Researcher: This site on a DNA primase from Embleya is mostly helical and mixes hydrophobic side chains with glutamates and arginines. How does a nanobody cover the greasy patches while satisfying the charges beside them?

The target sequence is: MTAEHAEWGDEPLLAMPPLKIRALREAVAVLSPTYLPEFQQEEDEALDWVAENLQPNAVRLFLRKWAVFVAIERRPALARRLRELERVVARSHDPEEIREAGTEIGRLRAEAHREIAGE

The starting nanobody, numbered sequentially rather than by an antibody scheme, is: EVQLQASGGGFVQPGGSLRLSCAASGATLTDSIMGWFRQAPGKEREFVSAIVNYYREIHYYADSVKGRFTISRDNSKNTVYLQMNSLRAEDTATYYCAWRPVLSAVISGWYWGQGTQVTVSS

Structure prediction before any mutation:
Amino acid sequence: MTAEHAEWGDEPLLAMPPLKIRALREAVAVLSPTYLPEFQQEEDEALDWVAENLQPNAVRLFLRKWAVFVAIERRPALARRLRELERVVARSHDPEEIREAGTEIGRLRAEAHREIAGE
Amino acid sequence: EVQLQASGGGFVQPGGSLRLSCAASGATLTDSIMGWFRQAPGKEREFVSAIVNYYREIHYYADSVKGRFTISRDNSKNTVYLQMNSLRAEDTATYYCAWRPVLSAVISGWYWGQGTQVTVSS
């Protein structure tokens, strides 16, 4: 029998890392390495904004965004479901279909955010 | 108020290229979907491409344009682009820029820009 990761439930592929750049980068590298260029670009931008005193909270905001990324992507069933719903919202012009999908996205986002705040 | 200004349409021969632009005002490109639909005469409006920016940026394309069209954004100009290469006669349509938030149980559809005409003919 060929098994996929977490095929019997939505168990995380890895523990939620601490809110530190290296820990989050390592998690992104394991979960979705194709997003490492985006991670690096946003890290550079956040550091530049802090260094130029343009947005003093830039690093904290960067870390929280990528914590949300890891909270979702470490749970394969959650990530797949969100991608399905995103395709519906991005491709449809039917208001009912969009409303239903948007409501479910909001519910799943709240679930992912609780894993960050409650950890 | 959200306003979308689309431009870049025109007349081009098959195999040619065009670049559409859509500048947004009154809207952010984070936690949002911005993209392109098209409508040929006598046909329903159909999806072309979108950028979804939720917890990360991801690009979607209709099967008919995949590999030929590329969607991108420039946050400094609050603008989304559609680079259209290897154009075919069947790409002839009015192209509409559209925007909406990702998380919307209460918003009833898309904010639409003006159409810009793309005509591909010998």

Modeller: All structures and outcomes here are model predictions, so experiments might show something different. Each variant is compared with the incumbent, the best design so far.

Researcher: Binder V106, in CDR3, has no steady contact with the target. Is V106T likely to reinforce the interaction?

Modeller: No, it is predicted to undermine it severely, leaving no reliable pose. Threonine swaps a methyl for a hydroxyl at similar size, and the contacts don't explain the loss. The starting design stays.

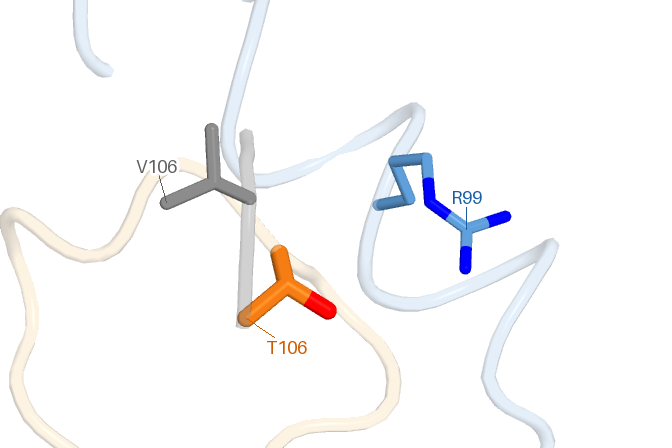
V106T near target R99, with the designs superimposed, the old side chain gray, the new one orange and target residues blue. The close-ups each come from a single predicted structure, whose polar contacts are dashed; only those that persist from model to model count as bonds in the text.

Researcher: Binder I58, in CDR2, grazes target Y35 and E86. What does I58T do to the interaction?

Modeller: It is predicted to tighten it, and this becomes the incumbent. Threonine grazes the same pair, but a smaller, polar group may sit more comfortably beside a glutamate.

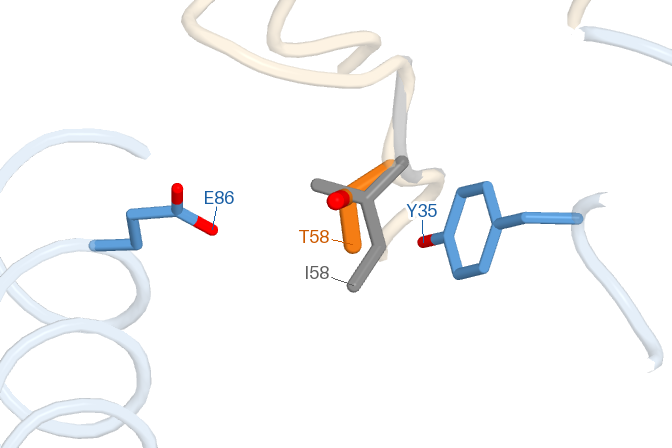
I58T with target Y35 and E86.

Researcher: Binder I33, in CDR1, rests against target V89 and A90, while V106 has no steady partner. How does I33V with V106T alter recognition?

Modeller: Predicted recognition improves, and both changes carry forward. V33 keeps both contacts, T106 still has none, and binder V52 now meets target A90. Trimming residue 33 may allow closer seating, but neither change can claim the credit. V106T fared badly alone, so its context appears to matter.

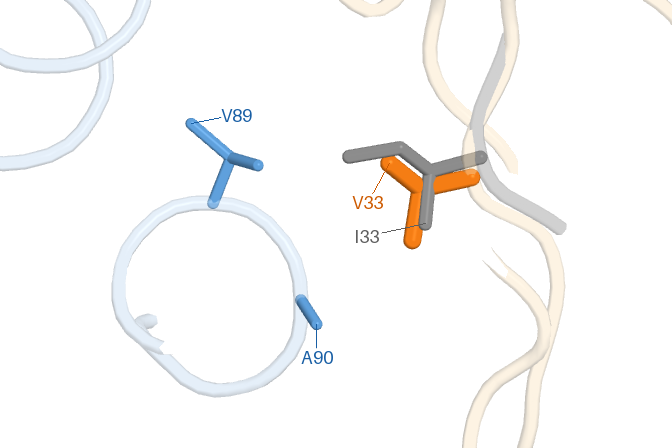
I33V with target V89 and A90.

Researcher: Binder A50, in CDR2, lightly touches target A90. What impact does A50F have on binding strength?

Modeller: Predicted strength falls sharply, with no dependable pose, so A50 stays. There is probably no room for a phenyl ring where the binder lies so close to the target helix.

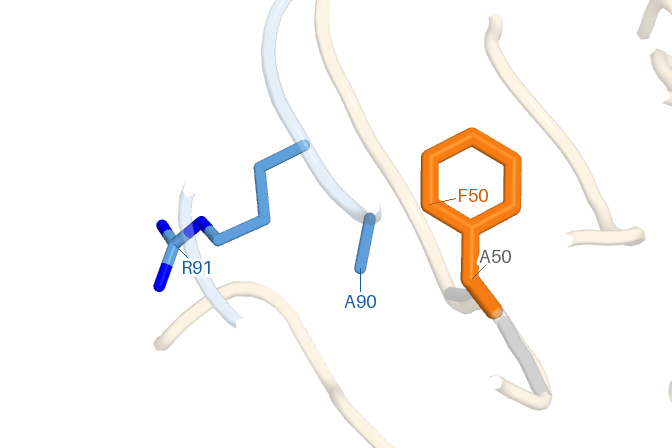
A50F with target A90 and R91, the designs superimposed.

Researcher: Binder T58 skims target Y35 and E86, and S108, in CDR3, lies against target P95. How would binding shift with T58W and S108I?

Modeller: It would likely weaken greatly, so neither is kept. The binder adopts another pose, with W58 on target L36 and I108 on target H5. Added bulk at either position may be incompatible with the earlier fit.

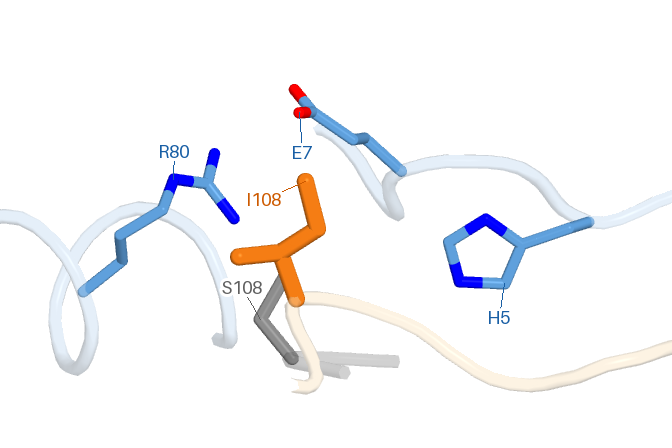
S108I with target H5, E7 and R80, the designs superimposed.

Researcher: Binder Y54, in CDR2, hydrogen-bonds to target E86 and leans on E86, I105 and R109. S108 contacts target P95. Are Y54G and S108G likely to reinforce the interaction?

Modeller: No, they likely leave it about as it is, and the incumbent stands. G54 only brushes target R109, G108 brushes P95, I98 and R99, and binder Y60 loses its hydrogen bond to E86. Meanwhile binder Y55 reaches target L82 and binder R56 forms a salt bridge with E73, though binder E57 nears the like-charged E38. Gains may offset losses.

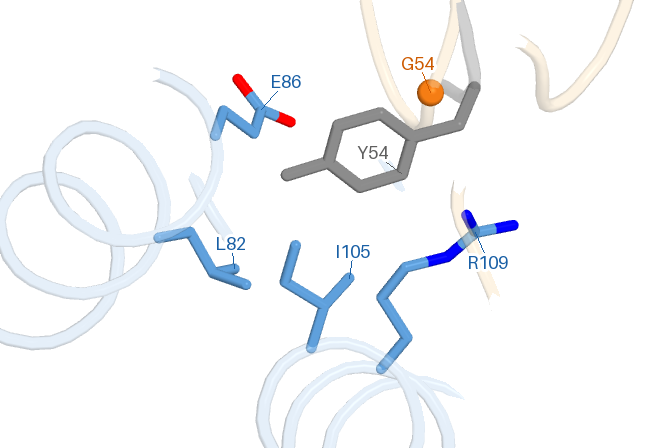
Y54G with target L82, E86, I105 and R109.

Researcher: Binder Y55, in CDR2, nestles against target F69, I72 and E73 and hydrogen-bonds to E73. What does Y55W do?

Modeller: It loosens the predicted interaction greatly, so tyrosine stays. Tryptophan keeps F69, I72 and the hydrogen bond, and adds target L82 and R83. Binder T58 gains a hydrogen bond to E86, while framework F47 leaves target A90. The contacts don't readily explain so large a loss, though the bigger ring may disturb the seating.

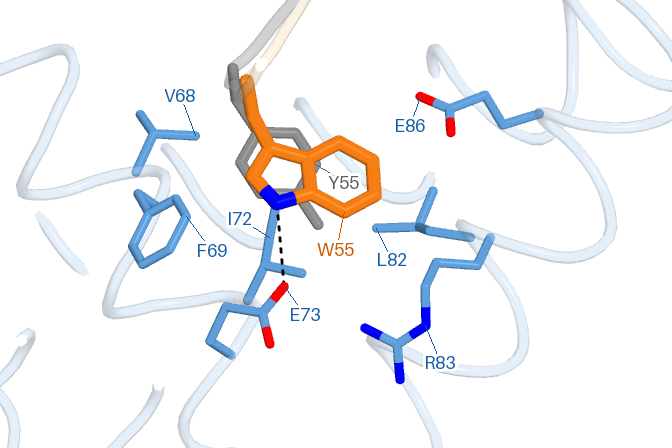
Y55W with target V68, F69, I72, E73, L82, R83 and E86.

Researcher: Binder D31, in CDR1, forms a salt bridge with target R109. How does D31N alter recognition?

Modeller: Recognition improves in the prediction, giving a new incumbent, although N31 merely grazes R109. The contacts offer no clear reason. An exposed salt bridge can contribute little once the cost of shedding water is paid, which may apply here.

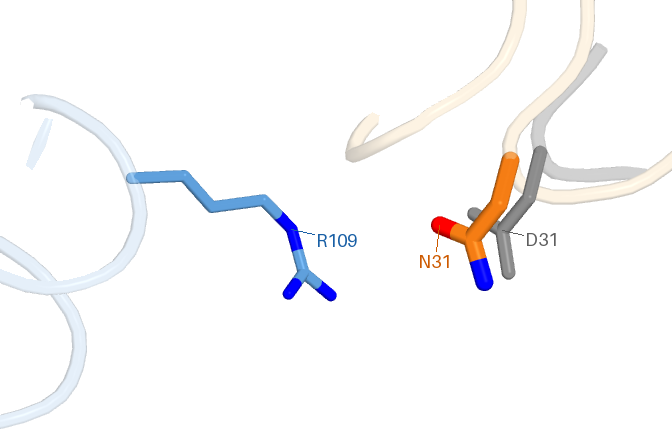
D31N with target R109.

Researcher: Binder E57, in CDR2, has backbone hydrogen bonds with target Y35 and E38, and R100, in CDR3, lies on target I98. What is the impact of E57Y with R100L?

Modeller: Computed binding strength decreases, and both are dropped. Y57 keeps only the Y35 bond, and L100 still meets I98. Binder Y55 gains target L82, but V33 loses V89 and A90, and Y54 loses its bond to E86. Those distant losses suggest altered seating, which either change could cause.

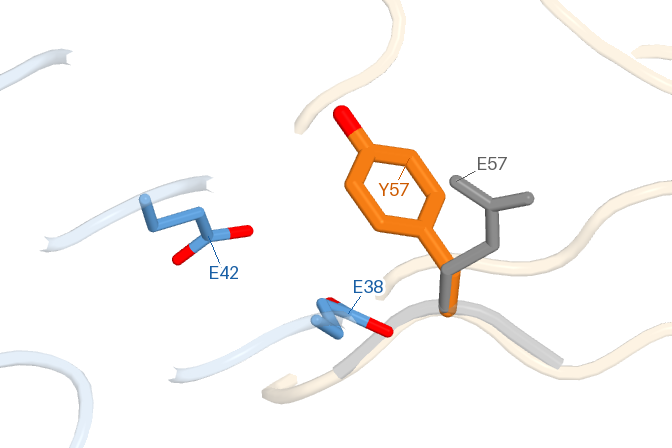
E57Y with target E38 and E42.

Researcher: Binder Y55 sits against target F69, I72 and E73, hydrogen-bonding to the last. How would binding shift with Y55R?

Modeller: It would likely weaken, so the incumbent holds. The pose changes, and R55 lands on target P37. Arginine could in principle pair with E73, but probably cannot replace the ring's fit against F69 and I72.

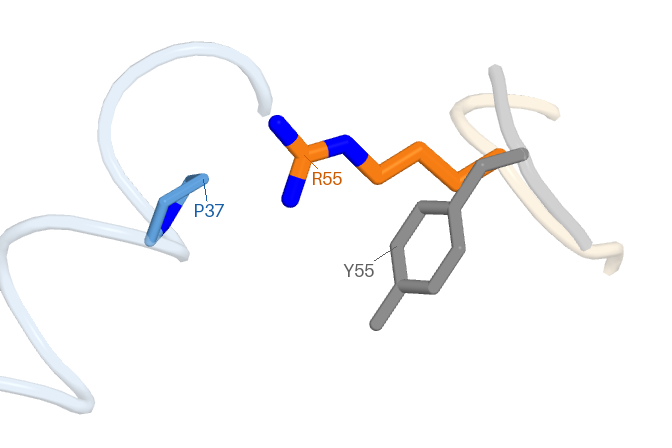
Y55R with target P37, the designs superimposed.

Researcher: Binder R56, in CDR2, lies along target Y35 and F69 and forms a salt bridge with E86, near the like-charged R83. L103, in CDR3, contacts target I105 and R109. Are R56S and L103F likely to reinforce the interaction?

Modeller: No, they likely undermine it badly, and neither is kept. The pose shifts, S56 has no steady partner, and F103 meets target T34. Binder V33, F37 and Y54 lose their links to target A90, H93 and E86 respectively. Losing arginine's reach and charge is a plausible cause, but so is the bulkier F103.

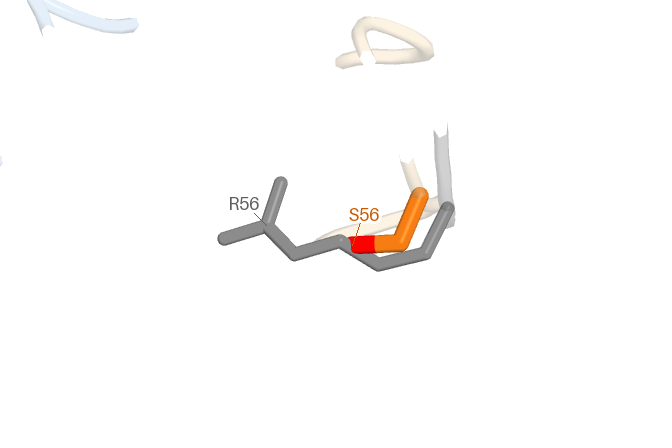
R56S with the designs superimposed and no target residue near enough to draw.

Researcher: Binder Y55 has its ring on target F69 and I72 and its hydrogen bond to E73. What does Y55E do?

Modeller: It is expected to loosen the interaction greatly, and is discarded. The binder sits differently, with no steady contact from E55. A carboxylate would cover hydrophobic residues poorly and probably repel E73.

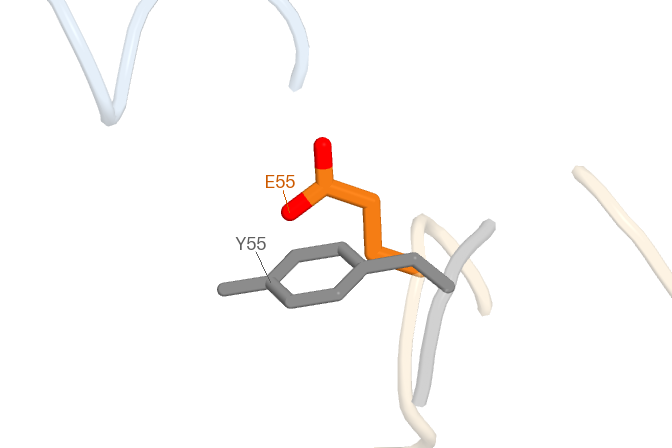
Y55E with the designs superimposed and no target residue near enough to draw.

Researcher: Binder V52, in CDR2, just reaches target E86 and A90. W110, in CDR3, rests on target A90 and hydrogen-bonds to the backbone of S92. How do V52I and W110P alter recognition?

Modeller: Modelled recognition improves, and both enter the incumbent. I52 presses against E86, while P110 has no steady contact. Binder T58 loses a hydrogen bond to target Y35, and S108 leaves P95. Isoleucine may fill a gap and proline may restrain the loop, but their effects can't be separated.

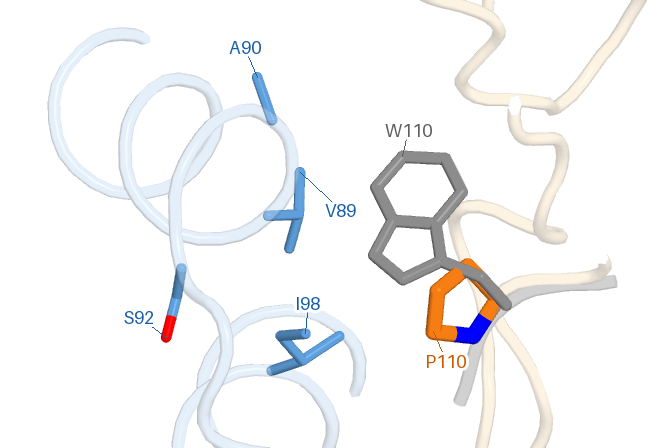
W110P with target V89, A90, S92 and I98.

Researcher: Binder Y55 engages target F69, I72 and E73, and L103 covers target I105 and R109. What impact do Y55G and L103D have?

Modeller: Predicted binding strength drops steeply, with no credible pose, so both are rejected. Glycine removes the ring, and aspartate puts a charge beside hydrophobic I105, even if R109 offers a partner. Either could be responsible.

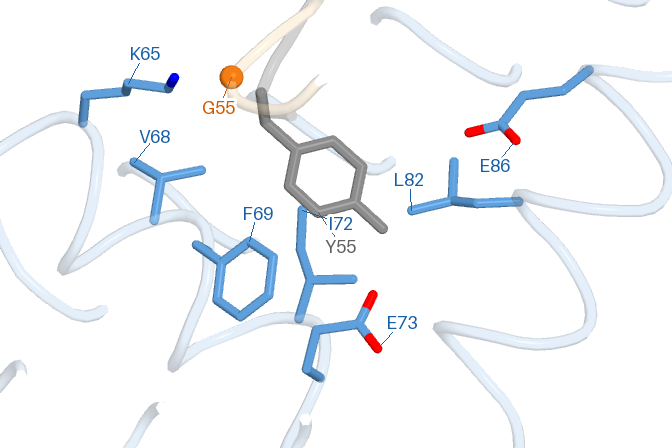
Y55G with target K65, V68, F69, I72, E73, L82 and E86, the designs superimposed.

Researcher: Binder Y55 has those same partners, and R100 lies against target I98. How would binding shift with Y55P and R100G?

Modeller: It would likely weaken greatly, and the incumbent remains. No reliable pose emerges. Proline lacks the aromatic face and hydroxyl and may distort CDR2, while glycine removes the chain covering I98. The blame can't be apportioned.

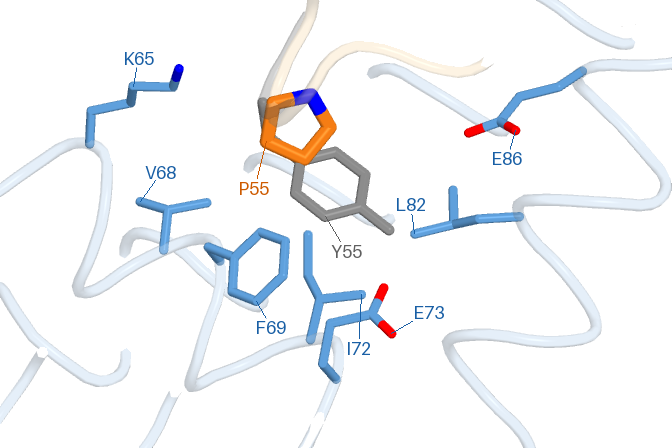
Y55P with target K65, V68, F69, I72, E73, L82 and E86, the designs superimposed.

Researcher: Is Y55G alone, at that contact with target F69, I72 and E73, likely to reinforce the interaction?

Modeller: No, it likely undermines it severely, again without a dependable pose, so Y55 stays. Losing this side chain is enough by itself, which suggests an anchoring role and leaves the effect of L103D unknown.

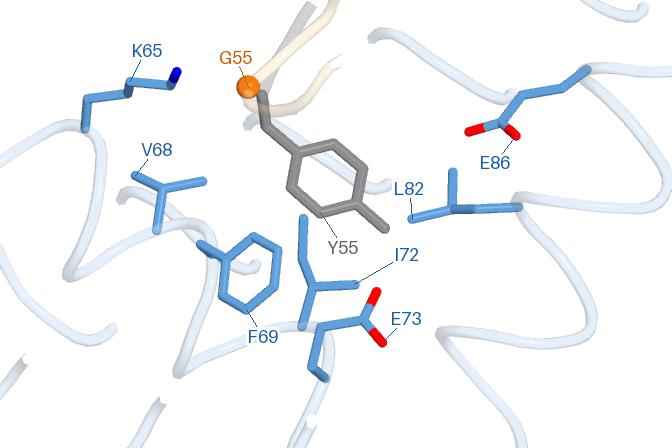
Y55G alone with target K65, V68, F69, I72, E73, L82 and E86, the designs superimposed.

Researcher: Which design comes out best overall?

Modeller: The one carrying D31N, I33V, V52I, I58T, V106T and W110P. It is predicted to bind far better than the start, with a confidently modelled interface.

Its sequence is: EVQLQASGGGFVQPGGSLRLSCAASGATLTNSVMGWFRQAPGKEREFVSAIINYYRETHYYADSVKGRFTISRDNSKNTVYLQMNSLRAEDTATYYCAWRPVLSATISGPYWGQGTQVTVSS

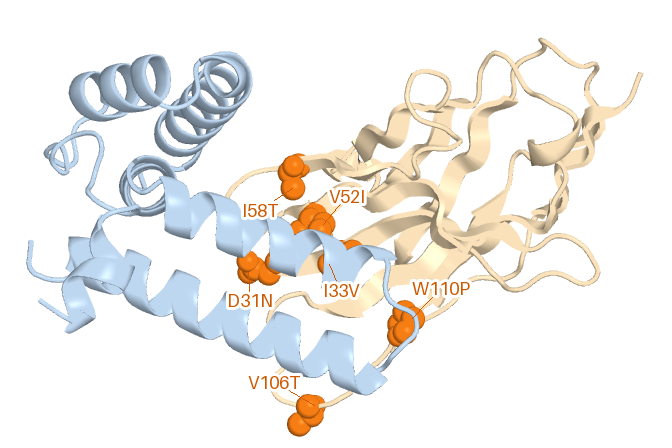
The final complex, with the target pale blue, the binder pale orange and side chains that differ from the start as orange spheres.

Researcher: What does this target want from a binder?

Modeller: The predictions most clearly favor tyrosine at binder position 55, covering target F69 and I72 and hydrogen-bonding to E73. Larger, charged and minimal replacements all fare worse. Target E86 is surrounded by binder R56, Y54, Y60 and I52, which supply charge, hydrogen bonds and packing, although Y54 can go when paired with S108G.

Target V89 and A90 appear to suit compact binder residues, V33 and A50, with framework F47 alongside on A90 and R91. In CDR3, the nonpolar parts of R100, V102, L103 and I107 cover target I98, I105, P95 and R99, though none is tested alone. The predictions also favor neutral asparagine at 31 and threonine at 58.

They argue against replacing Y55, putting a ring at 50, or enlarging 58 and 108 together. Contacts alone are a poor guide, since the modelled design can improve while giving up a salt bridge and worsen while touching more of the target.